# Ranking nanobody variants against a Lonsdalea CesT family protein

The target is a Tir chaperone protein (CesT) family protein from Lonsdalea.

Target sequence: MTESRLIDVENGAAFIAAMNRQQPTRWLAQSGIELRFQFGELDGWALELSIEPGRQYPGLLRQILSRRYDRDAETEGAHIFLRETNVLTIGWLLRQPAVEYPQVVRELFQLAGVECEALERTD

Starting nanobody, numbered sequentially along the chain: QLQLVESGGGLVQAGGSMRLSCAASGSVYNSLTGWHRQAPGKQRELVAAIIGGITLYDDSVKGRFTISRDNTKNTVYLQMNSLKVEDTAVYYCARLGLGRGRYELYWGQGTQVTVSS

All structures and binding effects here are computed predictions, and none has been measured.

Variant 1. Were the binder to take on G52P+I54L+R102K, predicted binding would weaken. Neither the start nor this variant has a reliably modelled pose, so contacts cannot apportion the loss among the two CDR2 mutations and the one in CDR3.

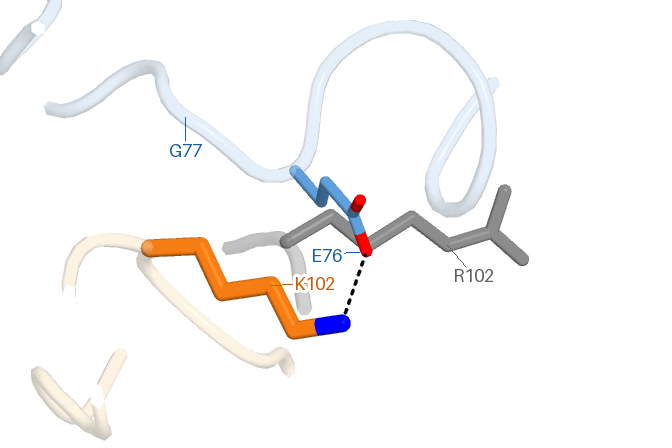
R102K near target Glu76 and Gly77, with the old binder laid onto the new pose, the old side chain gray, the new one orange and target residues blue. In every panel, a dashed line is a polar contact in that particular model; only those that persist from model to model count as bonds in the text.

Variant 2. The binder is altered by I51W, and its predicted grip loosens. Tryptophan may be too bulky for this CDR2 position, though the binder's placement is too uncertain to confirm that.

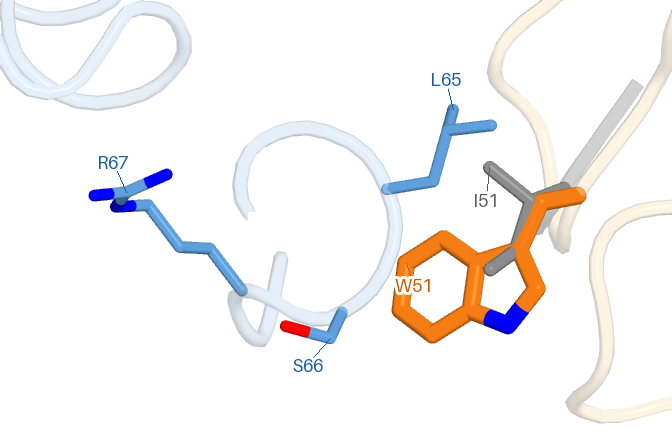
I51W near target Leu65, Ser66 and Arg67, with the old binder laid onto the new pose.

Variant 3. The sequence containing G53N is predicted to bind about as tightly as the start. A polar side chain here in CDR2 leaves the pose unresolved, and the mutation is not kept.

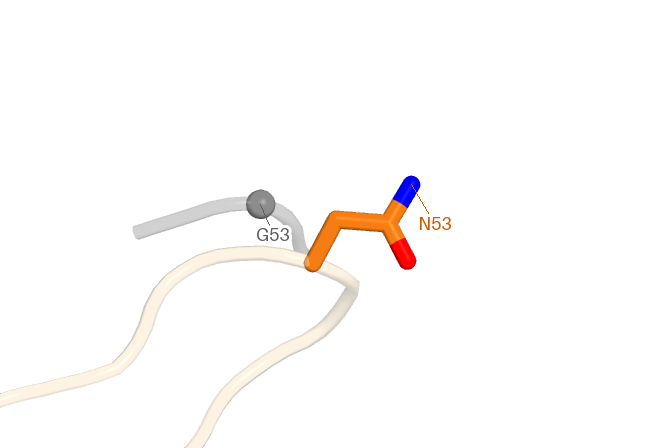
G53N, with no target residue close enough to draw.

Variant 4. With S31G+Y57F, the expected result is a loss of binding. The binder gives up a hydroxyl in both CDR1 and CDR2, but there is no dependable pose to explain the effect.

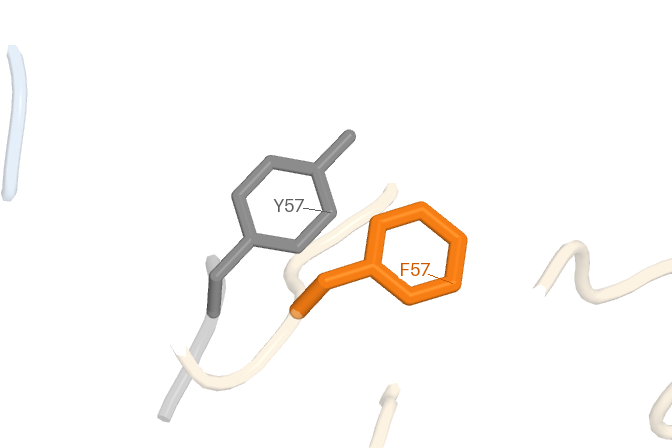
Y57F, with no target residue within drawing range.

Variant 5. I54L alters the binder's CDR2, and its predicted grip tightens greatly. The binder now has a well-defined pose, with Leu54 against target Gln56. Leucine branches farther from the backbone than isoleucine, which may help the loop fit. This becomes the running best, and it suggests that the loss in variant 1 came from one or both companion mutations.

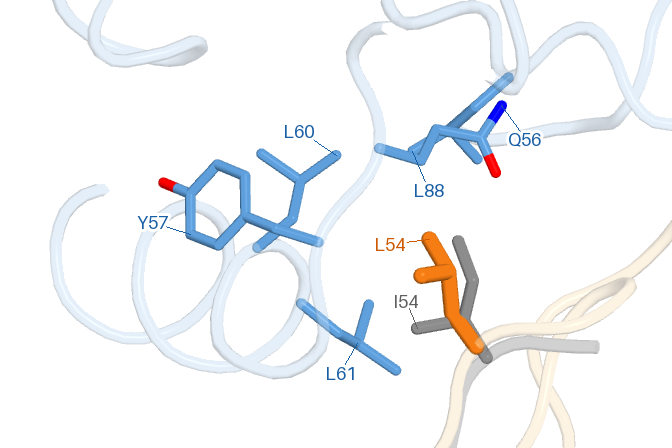
I54L among target Gln56, Tyr57, Leu60, Leu61 and Leu88.

Variant 6. The sequence containing Y29F+G52V is predicted to bind far more loosely than the running best. Binder Tyr29 had rested on target Leu82 and hydrogen-bonded to Asn86, while binder Gly52 grazed both. The pose is now uncertain, perhaps because phenylalanine lacks the hydroxyl, perhaps because valine crowds the loop.

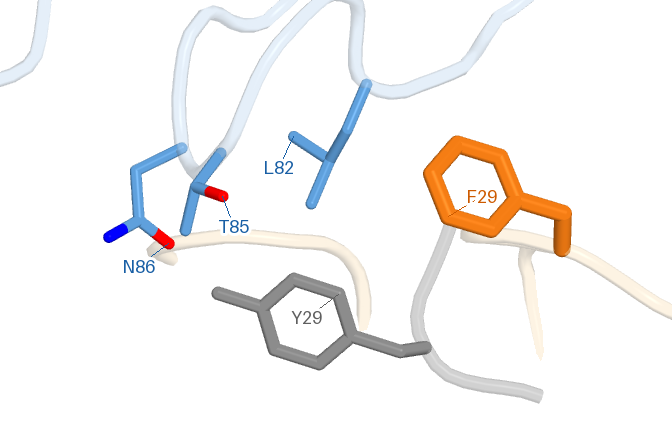
Y29F near target Leu82, Thr85 and Asn86, with the variant laid onto the earlier pose.

Variant 7. Adopting L56D+Y103F would reduce predicted binding. In a shifted pose, binder Asp56 still meets target Leu61 and Arg62, adding Gly59 and a hydrogen bond to the Arg62 backbone. Binder residue 103 moves from target Arg68 to Gly77 and Ala78. Placing a charge beside a leucine may cost more than the new bond repays, though neither mutation is isolated.

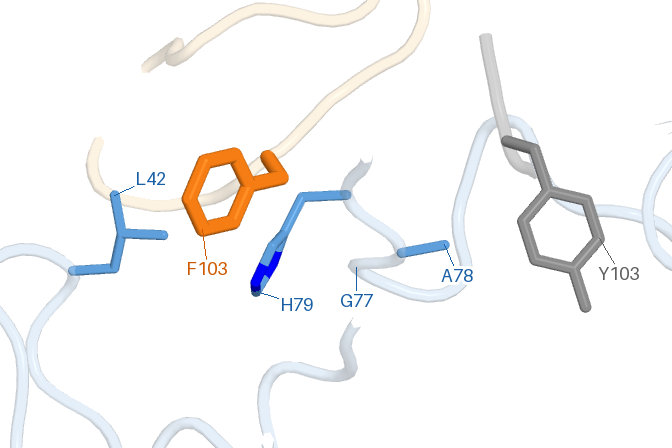
Y103F near target Leu42, Gly77, Ala78 and His79, with the old binder laid onto the new pose.

Variant 8. The binder receives I51L+L98V, and its modelled grip loosens sharply. Binder Leu51 touches the same hydrophobic cluster as isoleucine did: target Leu61, Ile80, Phe81, Leu82 and Leu88. In CDR3, the shorter Val98 loses leucine's contact with target His79 and Ile80. That loss, or a poorer fit in the cluster, could be responsible.

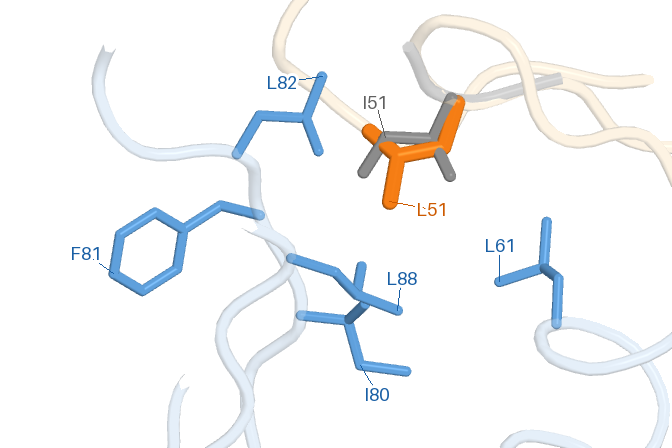
I51L among target Leu61, Ile80, Phe81, Leu82 and Leu88.

Variant 9. The sequence carrying L54I+G97S is expected to bind much more loosely. Binder Leu54 had leaned on target Gln56, and binder Gly97 had brushed target Arg68, but no clear pose remains. Undoing the gain of variant 5 may be explanation enough, whatever the serine adds.

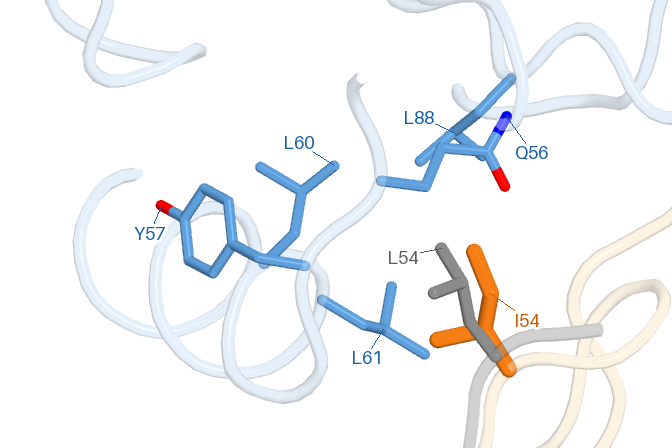
L54I among target Gln56, Tyr57, Leu60, Leu61 and Leu88.

Variant 10. Were the binder to take on L32Y+I51R, the predicted result would be a large loss of binding. Binder Leu32, in CDR1, had nestled against target Leu61, Leu65 and Ile80, sharing a hydrophobic surface with binder Ile51. A larger ring and a charged arginine probably suit that surface poorly, and the binder can no longer be placed reliably.

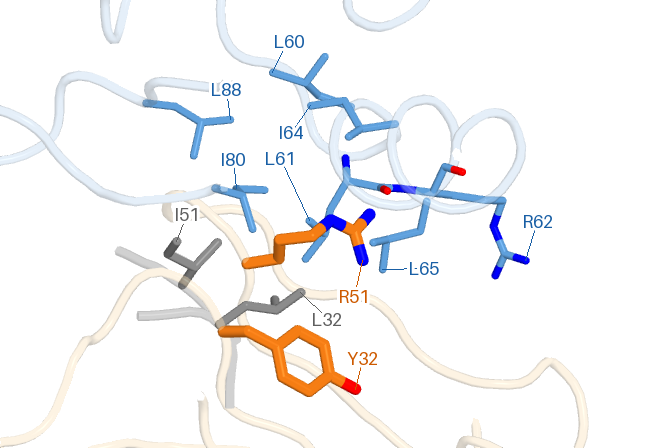
I51R and L32Y near target Leu61, Leu65, Ile80 and Leu88, with the variant laid onto the earlier pose.

Variant 11. The binder is altered by L56I+R100K+Y103D, and its predicted hold becomes far weaker. Binder Leu56 had lain against target Leu61 and Arg62, and binder Tyr103 against target Arg68, while binder Arg100 had no lasting partner. The pose is now undefined. The changed branching at 56 and the ring traded for a charge at 103 are plausible causes.

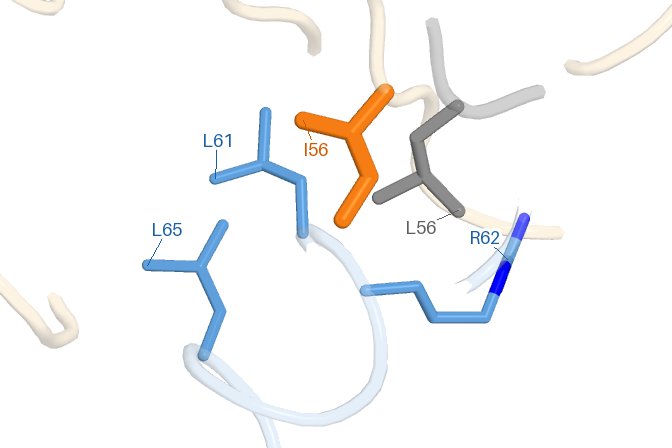
L56I beside target Leu61, Arg62 and Leu65.

Variant 12. The sequence containing S31Y+L32A+L98G is computed to bind more loosely. Binder Tyr31 gains contact with target Phe81, but binder Ala32 only skims target Ile80, and binder Gly98 hardly reaches target His79 and Ile80. The pose also shifts, bringing binder Lys62 near the similarly positive target Arg62. The added ring apparently cannot offset these changes.

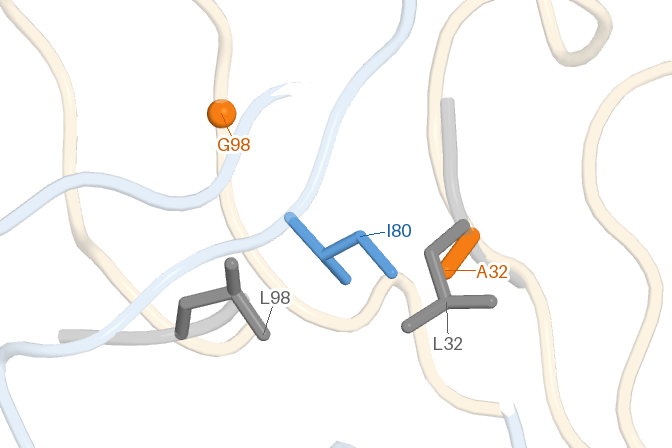
L98G and L32A near target Ile80, with the old binder laid onto the new pose.

Variant 13. Introducing I51L+L98P would lower predicted binding. As the pose moves, binder residue 51 loses target Leu61, and binder Leu32 loses target Ile80. Binder Pro98 leaves target His79 and Ile80 for a glancing touch on Leu42. Although binder Tyr103 picks up target His79, thinner hydrophobic packing probably dominates.

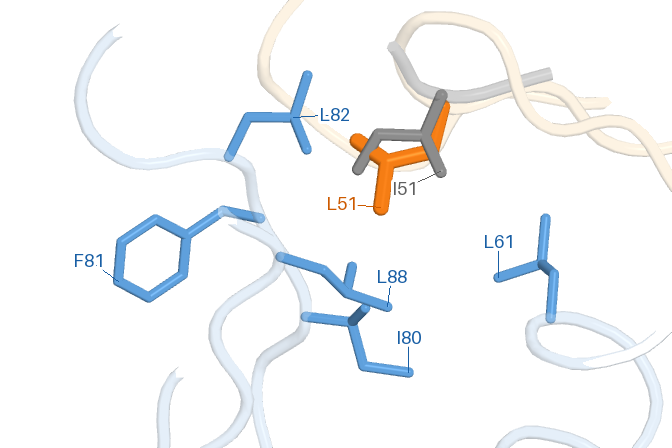
I51L with target Leu61, Ile80, Phe81, Leu82 and Leu88.

Variant 14. The binder is changed by G53A, and its predicted grip stays about as it was. A faint contact with target Asn86 disappears, and the shifted pose puts binder Lys62 near target Arg62. As in variant 3, the position seems tolerant, but the running best keeps glycine.

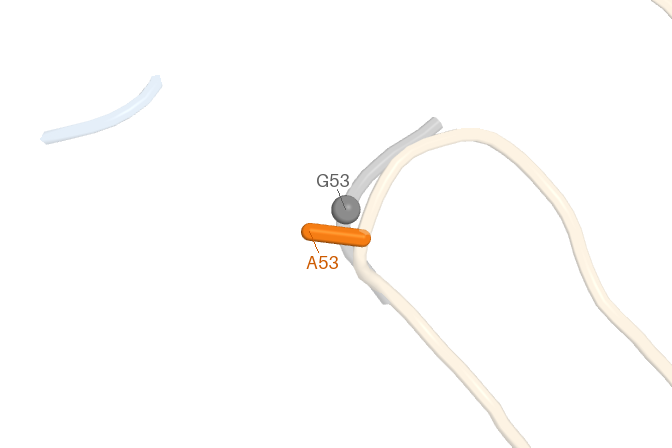
G53A, with no target residue near enough to show.

Variant 15. The sequence containing L56F+Y103F is predicted to bind more tightly and becomes the running best. Binder Phe56 keeps target Leu61 and Arg62 and extends along their helix to Leu65, which binder Leu32 gives up. Binder Phe103 trades target Arg68 for His79, and binder Lys62 approaches target Arg62. Variant 7 differs only in having aspartate at 56, so this helix appears to prefer a hydrophobic ring to an acid.

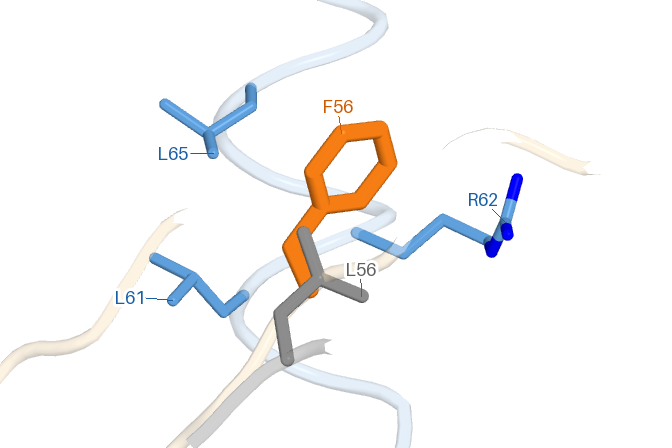
L56F beside target Leu61, Arg62 and Leu65.

Variant 16. With G52V+G101R, the expected result is a large loss of binding. Binder Gly52 had just brushed target Leu82, binder Gly101 had no stable partner, and the pose now becomes unreliable. Valine at 52 accompanied the same result in variant 6, suggesting a need for glycine's small size or flexibility, though it is never tested alone.

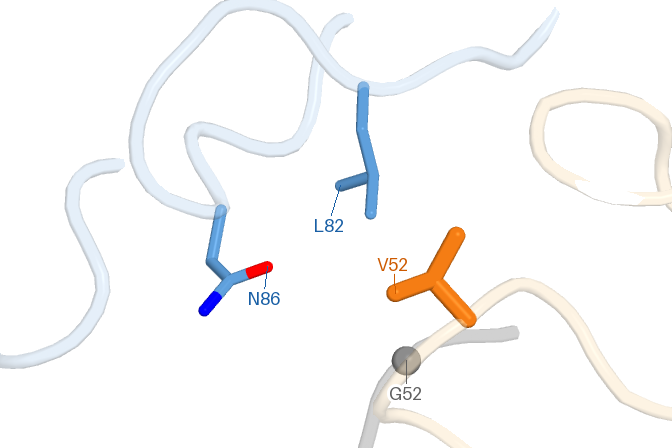
G52V near target Leu82 and Asn86.

Variant 17. The binder receives Y57M, and its modelled grip is essentially unchanged. Binder residue 57 hydrogen-bonds to target Arg62 through its backbone, which methionine does too, probably explaining the tie. The running best retains tyrosine.

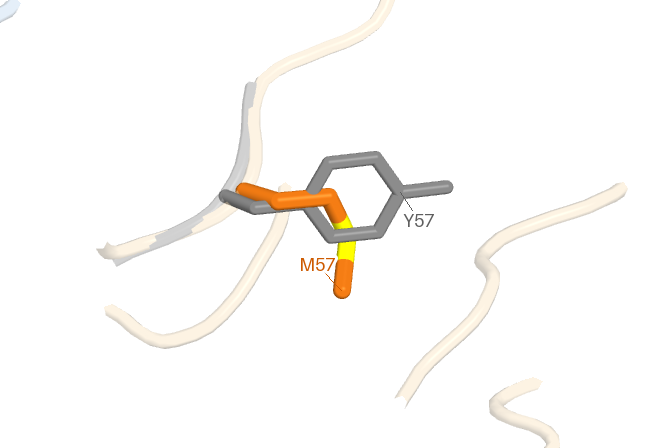
Y57M, with no target residue close enough to draw.

Variant 18. The sequence carrying L96G+L98S+F103Y is predicted to bind more tightly and becomes the running best. Binder residue 96 loses target Ile80, while residue 98 has no steady contact before or after. In the shifted pose, binder Tyr103 lies against target Leu42, Ala46, His79, Phe81, Gly91, Trp92 and Leu93. It hydrogen-bonds to target Glu48 and, through its backbone, to His79. Binder Arg102 also reaches target Phe81. Earlier designs had Tyr103 without this network, so the smaller residues at 96 and 98 may let CDR3 rearrange, but the credit belongs to the combination.

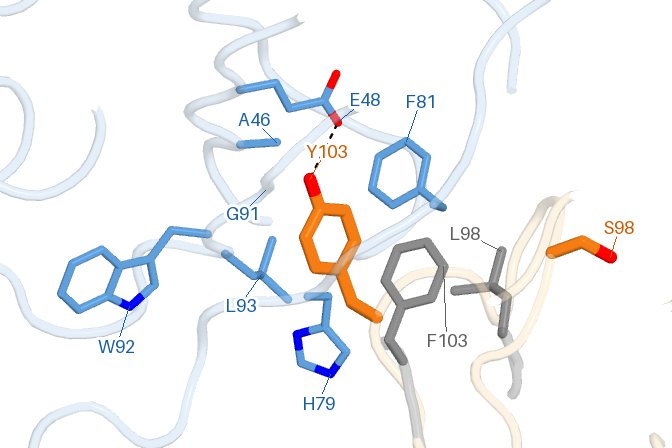
F103Y and L98S with target Ala46, Glu48, His79, Phe81, Gly91, Trp92 and Leu93.

Variant 19. Were the binder to take on L32A+Y57W, predicted binding would fall steeply. Binder Ala32 keeps target Ile80 but loses Leu61, and binder Trp57 only grazes target Arg62, without the backbone hydrogen bond. Either loss could weaken the hold on that helix.

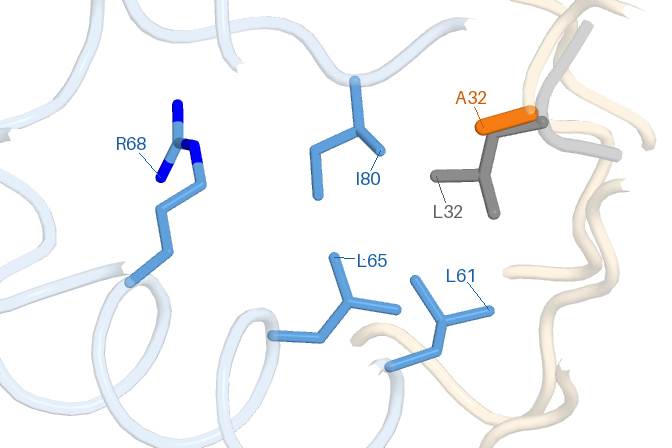
L32A near target Leu61, Leu65, Arg68 and Ile80.

The best design overall is variant 18, predicted to bind far better than the start and with a confidently modelled interface. It carries I54L+L56F+L96G+L98S, with position 103 back at its original tyrosine.

Final sequence: QLQLVESGGGLVQAGGSMRLSCAASGSVYNSLTGWHRQAPGKQRELVAAIIGGLTFYDDSVKGRFTISRDNTKNTVYLQMNSLKVEDTAVYYCARGGSGRGRYELYWGQGTQVTVSS

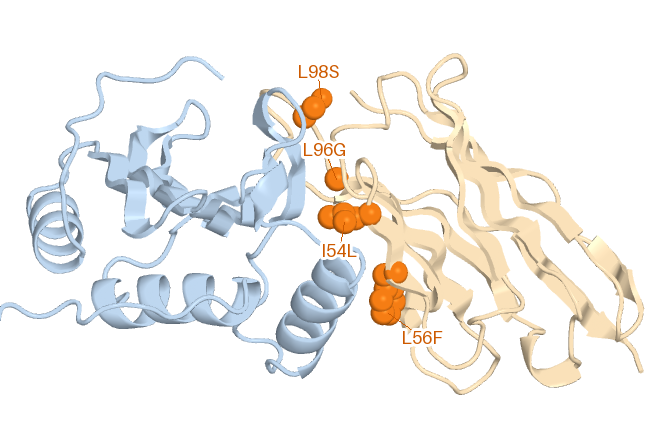
The final complex, with the target pale blue, the binder pale orange and side chains that differ from the start as orange spheres.

For this target, the predictions favor closely fitted hydrophobic side chains. Binder Ile51 covers target Leu61, Ile80, Phe81, Leu82 and Leu88, supported by binder Leu32 and Leu54, the latter now on target Leu61 and Leu88. Leucine over isoleucine at 54 is the clearest single preference. Binder Phe56 lies along the helix, joined at target Leu65 by framework Leu46. On the target's strands, the favored arrangement is binder Tyr103, offering both a ring and a hydrogen bond to target Glu48, together with small residues at binder positions 96 and 98.

Polar contacts complete the modelled interface. Binder Tyr29 hydrogen-bonds to target Asn86, binder Asn30 pairs backbones with target Leu82, and the backbone of binder Tyr57 bonds to target Arg62. Salt bridges join binder Asp59 to target Arg62 and binder Arg100 to target Glu41.

The predictions disfavor replacing binder Ile51 or Gly52, shrinking or enlarging Leu32, and putting an acid at 56 or 103, although most of that evidence comes from combined mutations. Asparagine or alanine at binder position 53 and methionine at 57 appear tolerated, but bring no predicted gain.